The most distinctive residue at this site was a tyrosine on one of the target's helices, with the starting binder's last helix lying across its ring. The target was a bacterial transcriptional regulator protein, or possibly one domain of it, and the binder was a 77-residue helical minibinder.

Target sequence: MKDLKNALDLENYIVNDLKTDEDIKLYLNANLKDYLEDGDFNSFCRALEIVIKAKDTVAGFAQKAGISRTHLYSIFKNEKEPKFSTVVKIFQELGYELEIA

Starting binder sequence: SEEEIEKFVKELVKAIRTKDFLRILEIMDEASEKLGLKEAIEILKKAMEKYREETGKEKVSPEVEYILGYYEKKLSQ

Computed backbone of the complex, before any changes:
Amino acid sequence: MKDLKNALDLENYIVNDLKTDEDIKLYLNANLKDYLEDGDFNSFCRALEIVIKAKDTVAGFAQKAGISRTHLYSIFKNEKEPKFSTVVKIFQELGYELEIA
Amino acid sequence: SEEEIEKFVKELVKAIRTKDFLRILEIMDEASEKLGLKEAIEILKKAMEKYREETGKEKVSPEVEYILGYYEKKLSQ
């Protein structure tokens, strides 16, 4: 139980520190870079959840993005791999666009 | 002790490499209990530096940076 409390406290610390769109972008880009290097999609999904919680609620975000709440929660719990189209919807609702540089 | 510090550093480097963030929190709490929060923070900084040296990476995972800040905030309170 101590470990769960610490993990929740850390999550809240991160969410509260992600105050600006620039802070969110830097956090998300750093996590994306890590994913591209090591393939750890689960850690990237946790980073997405934190960013979503910094901007909205998970439920509110799901509604705006056109993703079912159940589907979004299952992605964060690492129970389901999202389709690429779902990943695009998440990024677009966060205010980002994907491009080839 | 120096032996104890080196054990904590080694365990933290492993946890950083494997992205076992819950384990990092466990190690930090144990180190803080045994050696004090200030020393535990210095141990984490050593582990982060050792990770960068061993992997050649310029930065640790952003989560580890946030863990450091989390404990530094606790020290200042």

That tyrosine, Y13, formed a largely nonpolar patch with the target's L10, I14 and Y27, while the target's D34, E37, D38 and D40 made an acidic patch nearby. All structures and outcomes here were computed, and none was measured. Each mutant was built on the working design, the best so far, and compared with it. Edited positions always belong to the binder, and the residues they contact belong to the target.

## Mutant 1: D29G/Y66K

D29, in helix 2, hydrogen-bonded to the target's N6. Y66, in helix 4, lay against Y13, I14, D17 and Y27 and hydrogen-bonded to D17. The mutant scored below the working design, with no reliable placement on the target. Lysine could in principle pair with D17, but it probably replaced the broad aromatic ring poorly, and glycine may have weakened helix 2.

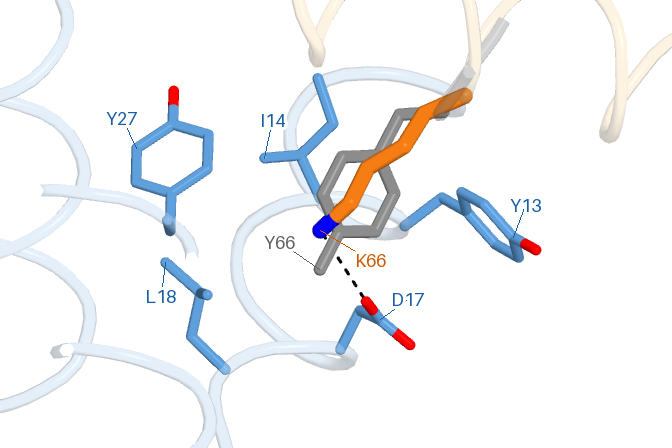
Y66K is shown near Y13, I14, D17 and Y27, with the old side chain gray, the new one orange and target residues blue. The close-ups each come from a single predicted structure, whose polar contacts are dashed; the description keeps to bonds found in a majority of the models.

## Mutant 2: K19L/S61N/G69S

Loop residue K19 formed salt bridges with the target's D34 and D38 and rested against D40. S61, in another loop, hydrogen-bonded to D34, and G69 grazed Y13. Predicted affinity fell sharply, and the binding mode became uncertain. Removing a positive charge from the acidic patch was a plausible cause, though no edit was tested alone.

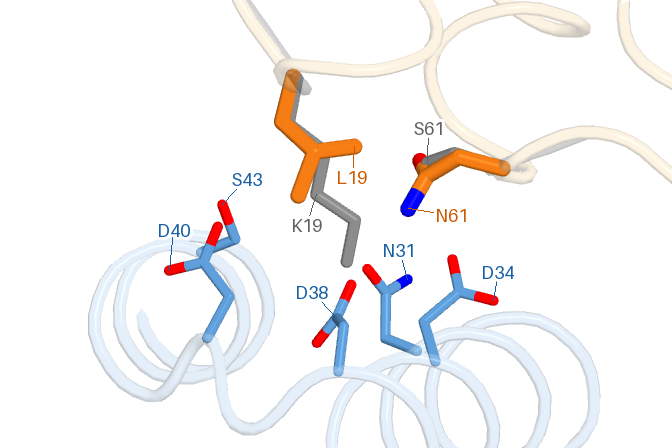
K19L and S61N are overlaid on the earlier pose, near the target's N31, D34, D38 and D40.

## Mutant 3: K19R/F21D/K74V

K19 paired with the target's aspartates, whereas F21 only brushed S43 and K74 only brushed N6. These edits were expected to reduce affinity, and no dependable complex emerged. Arginine kept the charge, so its different shape may have mattered, or an aspartate in place of F21 may have disturbed the binder's own packing.

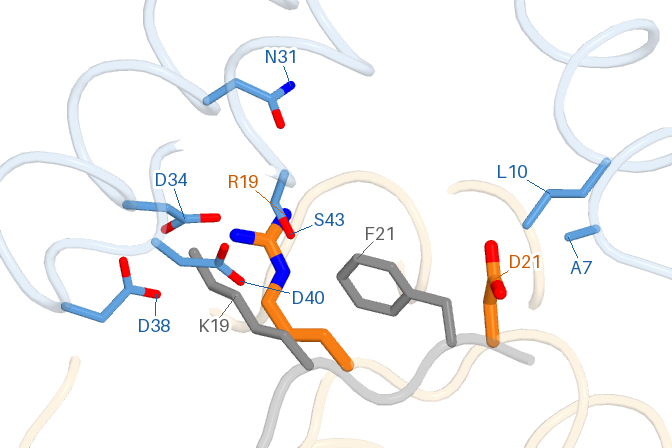
K19R and F21D are shown with the target's A7, L10, D34, D38, D40 and S43.

## Mutant 4: L22M/E63D/Y66R

L22 lightly touched the target's D3 and A7, E63 hydrogen-bonded to Y27, and Y66 covered the nonpolar patch. Predicted affinity fell, leaving the new contacts unresolved. A second positive side chain at 66 had not made up for the tyrosine, although the shorter reach of aspartate at 63 could also have contributed.

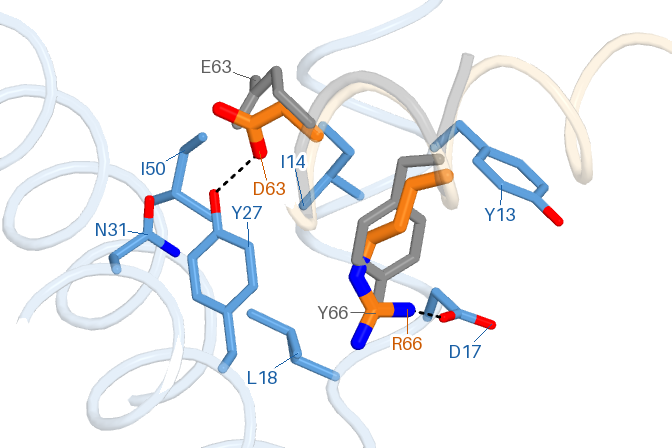
Y66R and E63D are shown near the target's Y13, I14, D17 and Y27.

## Mutant 5: L25E/I67V/G69A

L25, in helix 2, sat against the target's N6, A7 and L10. I67 also met L10, and G69 lay at the edge of Y13. This mutant scored far below the working design and could not be positioned with confidence. A carboxylate at 25 probably suited the nonpolar surface badly, and valine at 67 offered L10 less to pack against.

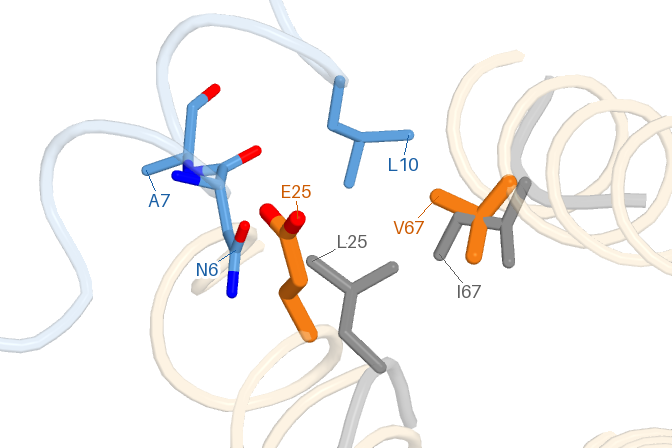
L25E and I67V are shown beside the target's N6, A7 and L10.

## Mutant 6: V13E/I67R/K74L

The binder's V13, in helix 1, had no lasting contact with the target. I67 leaned on L10, and K74 just reached N6. A large fall in predicted affinity followed, with no trustworthy pose. Arginine at 67 was the likeliest culprit, since burying a charge against leucine costs hydration and supplies no partner in return.

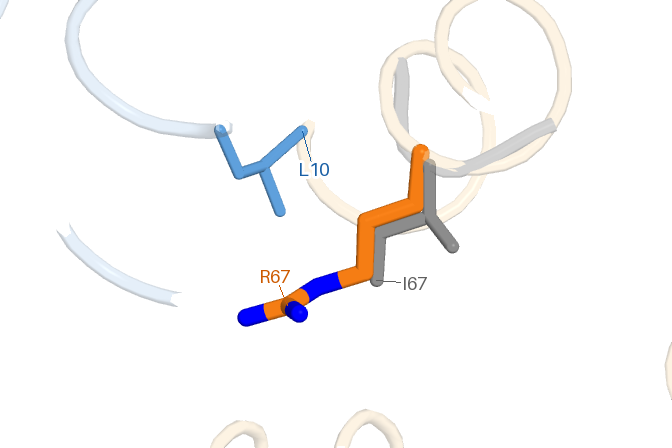
I67R is shown next to the target's L10.

## Mutant 7: I67F/K73V/K74R

All these edits lay in helix 4, where I67 contacted the target's L10, K73 lay along Y13 and K74 skimmed N6. They were expected to reduce affinity greatly, and the binder's position was poorly defined. Phenylalanine kept 67 nonpolar but may have been too bulky, while valine at 73 lacked both lysine's reach and its preference for helices.

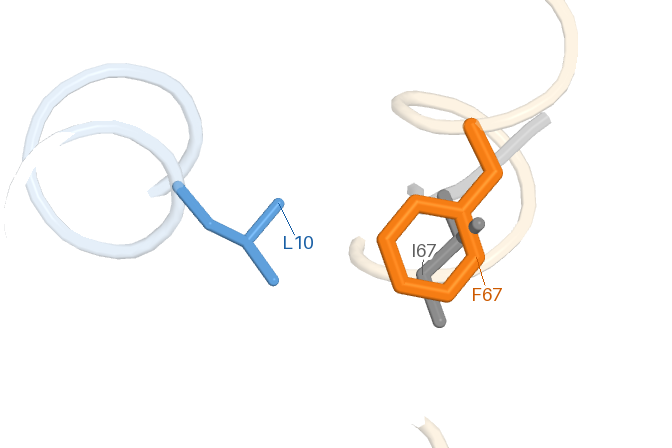
I67F is shown facing the target's L10.

## Mutant 8: L22Q/K57F/Y66L

L22 made glancing contact with the target's D3 and A7, loop residue K57 formed a salt bridge with E37, and Y66 spanned Y13, I14, D17 and Y27. Predicted affinity fell steeply, and no convincing arrangement remained. Both patches probably suffered, because phenylalanine cannot form a salt bridge and leucine has neither tyrosine's ring nor its hydroxyl.

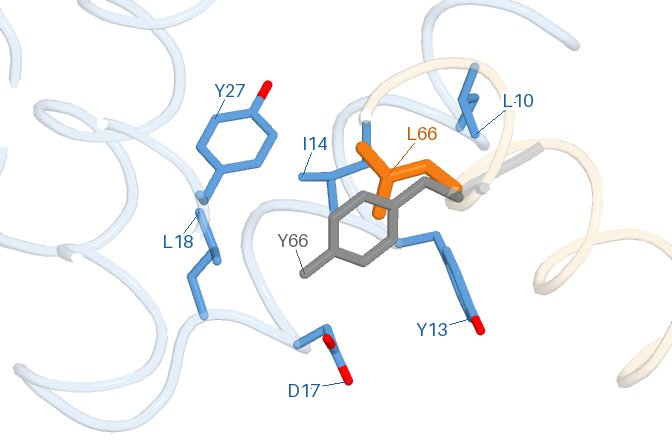
Y66L is overlaid on the earlier pose, among the target's Y13, I14, D17 and Y27.

## Mutant 9: K19F/D29E/S61V

K19 and S61 both engaged the target's D34, with K19 also reaching D38 and D40, while D29 bonded to N6. The mutant scored well below the working design, a large loss that left its contacts uncertain. Nonpolar side chains at 19 and 61 would have shielded the carboxylates from water without satisfying them, which may explain the result.

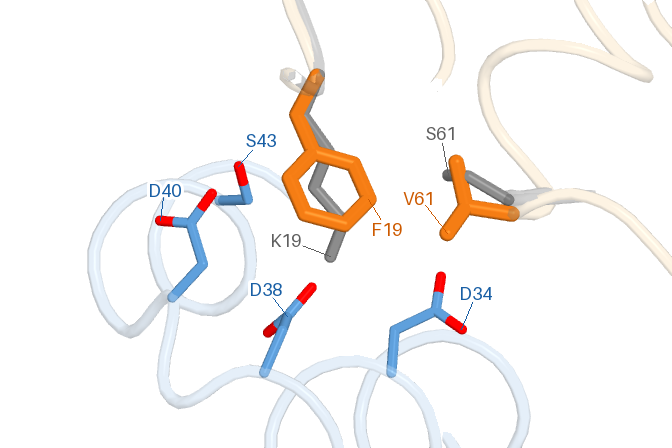
K19F and S61V are overlaid on the earlier pose, by the target's D34, D38, D40 and S43.

## Mutant 10: L25S/Y70Q/K74D

L25 nestled against the target's N6, A7 and L10. Y70 hydrogen-bonded to N6 and covered D9, L10 and Y13, while K74 was peripheral. Predicted affinity fell a long way, without a credible pose. Serine and glutamine likely stripped nonpolar cover from L10, and the new aspartate added negative charge near an already acidic target.

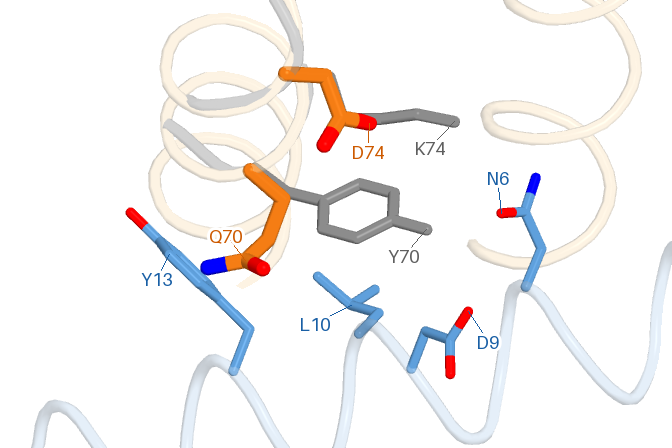
Y70Q and K74D are overlaid on the earlier pose, near the target's N6, D9, L10 and Y13.

## Mutant 11: K57E/I67L/Y70L

K57 paired with the target's E37, and I67 and Y70 shared L10, with Y70 also bonding to N6. The combination was expected to reduce affinity substantially, and its placement was unreliable. Reversing the charge at 57 probably turned attraction into repulsion. The leucines preserved nonpolar character but changed the shape presented to the target.

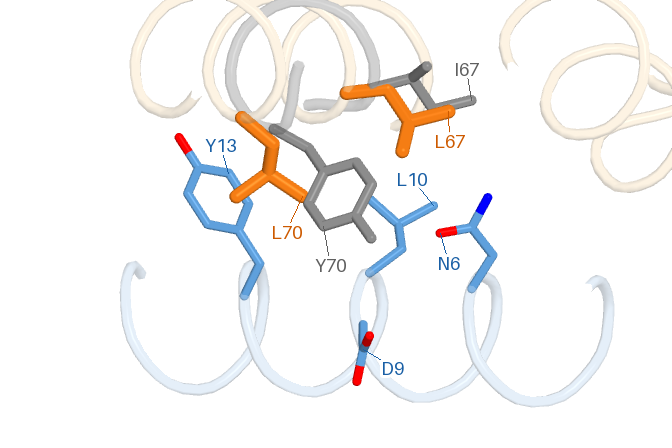
Y70L and I67L are overlaid on the earlier pose, beside the target's N6, D9, L10 and Y13.

## Mutant 12: K19R/D29A/Y66W

K19 held the target's D34 and D38, D29 bonded to N6, and Y66 bonded to D17 from the nonpolar patch. This set scored far below the working design, again without a settled pose. Even retaining a positive charge at 19 and an aromatic ring at 66 was not enough. The larger side chains may have fitted poorly, or the loss of D29's hydrogen bond may have mattered.

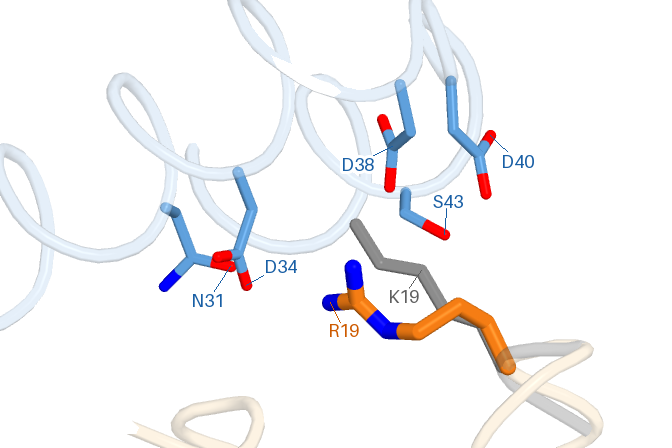
K19R is overlaid on the earlier pose, near the target's D34, D38, D40 and S43.

## Mutant 13: K59S/S61N/E63K

Loop residue K59 had no persistent target contact, S61 hydrogen-bonded to the target's D34, and E63, early in helix 4, hydrogen-bonded to Y27. Predicted affinity rose, and this mutant became the working design.

N61 hydrogen-bonded to both N31 and D34 and packed against D34. K63 gave up the bond to Y27 and lay against L10 and I14, the binder's P62 gained contact with N31, and S59 stayed clear of the target. Asparagine's longer reach and lysine's nonpolar stem plausibly improved the fit, though the credit could not be divided. S61N had also appeared in mutant 2, suggesting that the loss there came from its companion edits.

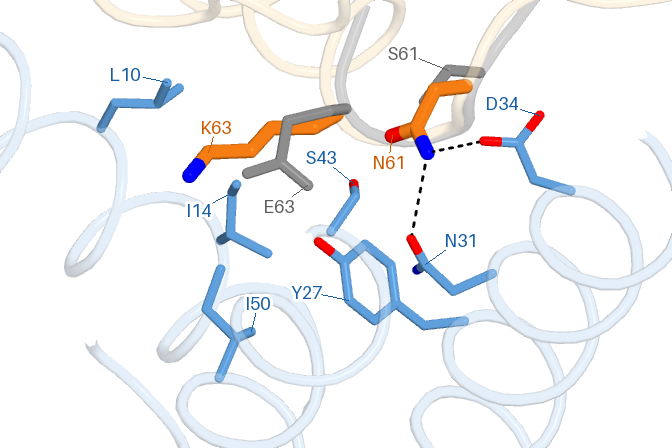
E63K and S61N are shown with the target's L10, I14, Y27, N31 and D34.

## Mutant 14: E11A/N61I

E11, in helix 1, made no sustained target contact, while N61 bonded to the target's N31 and D34. The pair scored below the working design. A11 remained out of contact, and I61 merely grazed D34. The binder's K57 gained a salt bridge with D34, but this evidently did not compensate. The lost hydrogen bonds were the probable cause, in keeping with the result for valine at 61.

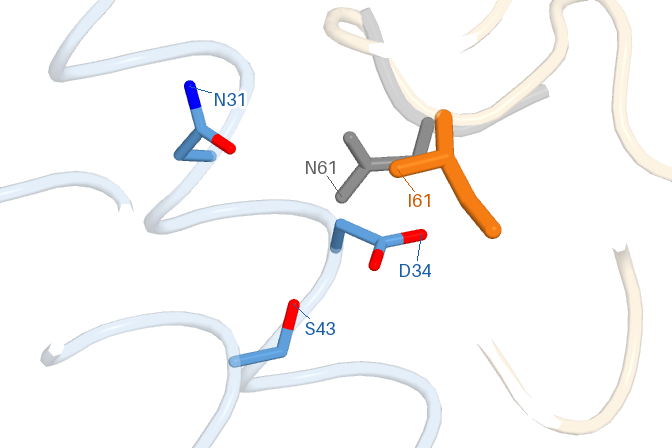
N61I is shown near the target's N31, D34 and S43.

## Mutant 15: L25V/L35F

In helix 2, L25 contacted the target's N6, A7 and L10, whereas L35 had no regular partner on the target. These edits were expected to enhance affinity, and both entered the working design.

The binder shifted, bringing V25 against L4, while F35 stayed out of the interface. Its L22 now met N6, K57 packed against E37, and E58 touched K33. Its E26 and D29 also moved away from the target's D3, probably easing repulsion between like charges. Unlike glutamate or serine, valine kept position 25 nonpolar, and its smaller size may have allowed the shift, though L35F could have contributed.

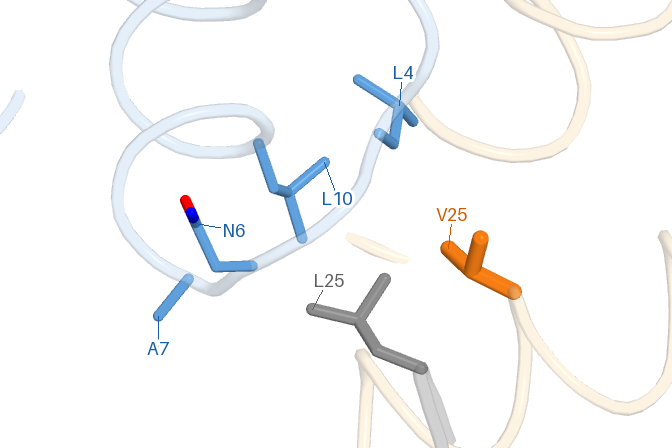
L25V is shown with the target's L4, N6, A7 and L10.

## Mutant 16: V13E/I41V/M48T

None of the binder's V13, in helix 1, or I41 and M48, in helix 3, touched the target consistently. Predicted affinity was essentially unchanged, so the working design stood. The replacements also stayed out of contact. This tolerance of V13E suggested that the other edits in mutant 6 had caused its loss.

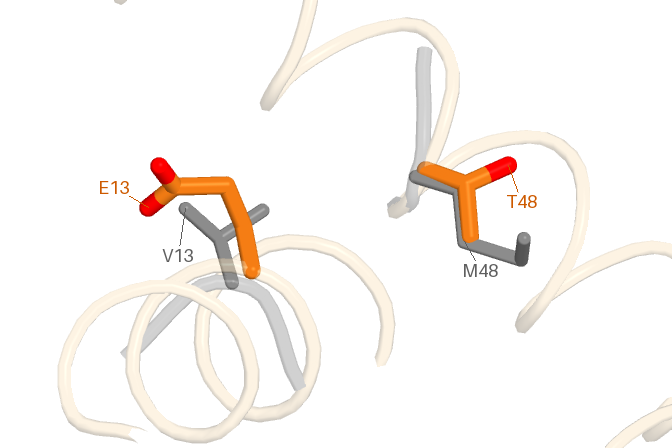
V13E and M48T are shown, with no target residue close enough to be drawn.

## Mutant 17: F21D/V60R/K63L

F21 now lightly touched the target's L10, loop residue V60 brushed D34, and K63 rested on I14. Predicted affinity fell heavily, and no firm pose was found. F21D had now featured in two losses, perhaps because it put a charge where the binder needed nonpolar packing. Arginine at 60 or the missing charge at 63 could equally have been responsible.

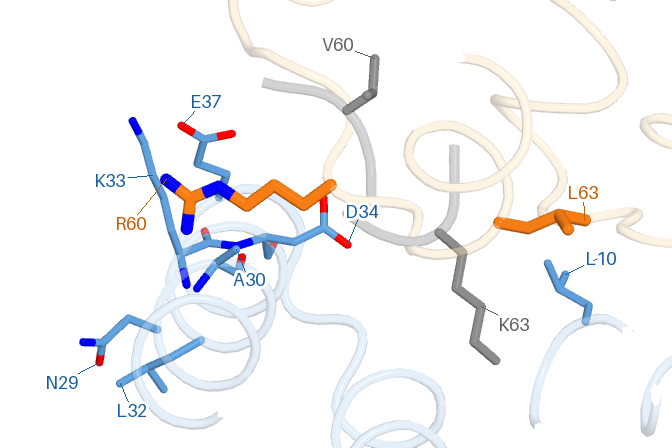
K63L and V60R are overlaid on the earlier pose, near the target's L10, A30, K33, D34 and E37.

## Mutant 18: F35L/R52L/V60L

Neither F35 nor R52, in helix 3, held a stable target contact, and V60 only skimmed the target's D34. The mutant scored above the working design and replaced it.

L35 and L52 remained out of contact, and L60 still only skimmed D34. Nearby, the binder's E58 and S59 gained backbone hydrogen bonds to E37, and S59 packed against K33, although K73 lost a salt bridge with D17. The edited residues' own contacts did not explain the gain, which may have come from a better-positioned loop. Restoring L35 also suggested that phenylalanine there had been dispensable.

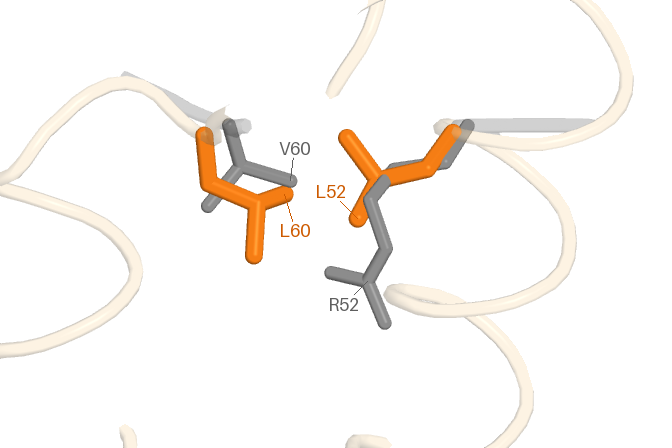
V60L and R52L are shown, with no target residue near enough to appear.

## What the target favored

Mutant 18 was the best design overall. It carried L25V/R52L/K59S/V60L/S61N/E63K, scored far above the start and had a confidently predicted interface.

Final binder sequence: SEEEIEKFVKELVKAIRTKDFLRIVEIMDEASEKLGLKEAIEILKKAMEKYLEETGKESLNPKVEYILGYYEKKLSQ

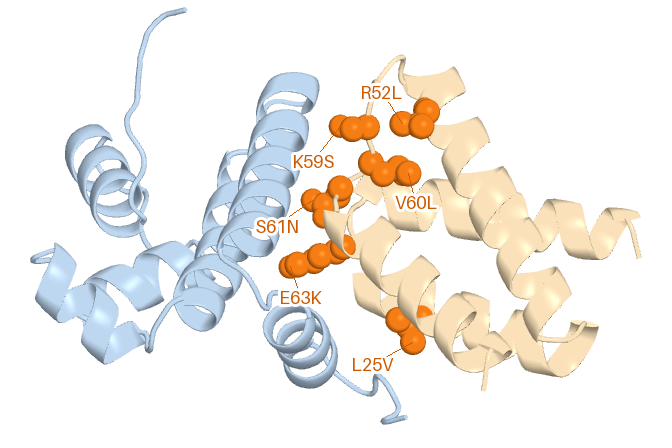
The final complex is shown with the target pale blue, the binder pale orange and side chains that differ from the start as orange spheres.

On the nonpolar patch, the predictions favored a closely fitted helix 4. The binder's Y66 covered the target's Y13, I14 and Y27 and hydrogen-bonded to D17, while Y70 met M1, L4 and Y13 and bonded to the backbone of K2. I67 packed against L10, K63 against I14, and P62 against Y27, A30 and N31. Helix 2 added nonpolar contacts, with L22 on N6 and A7 and the smaller V25 on L4.

On the acidic patch, the predictions favored lysines and hydrogen-bond donors. The binder's K19 formed salt bridges with the target's D34, D38 and D40, and K57 with D34 and D38. N61 bonded to D34, S59 bonded to E37, and E58 paired with K33.

The predictions argued against removing the positive charge at binder positions 19 or 57, placing nonpolar side chains at 61 or polar ones at 25, and crowding acids near the target's D3. Every mutant that replaced Y66, I67 or Y70 also scored lower, even with similar chemistry. Because those edits always came with others, the modelled preference was for keeping these side chains as a group, and the worth of each alone remained uncertain.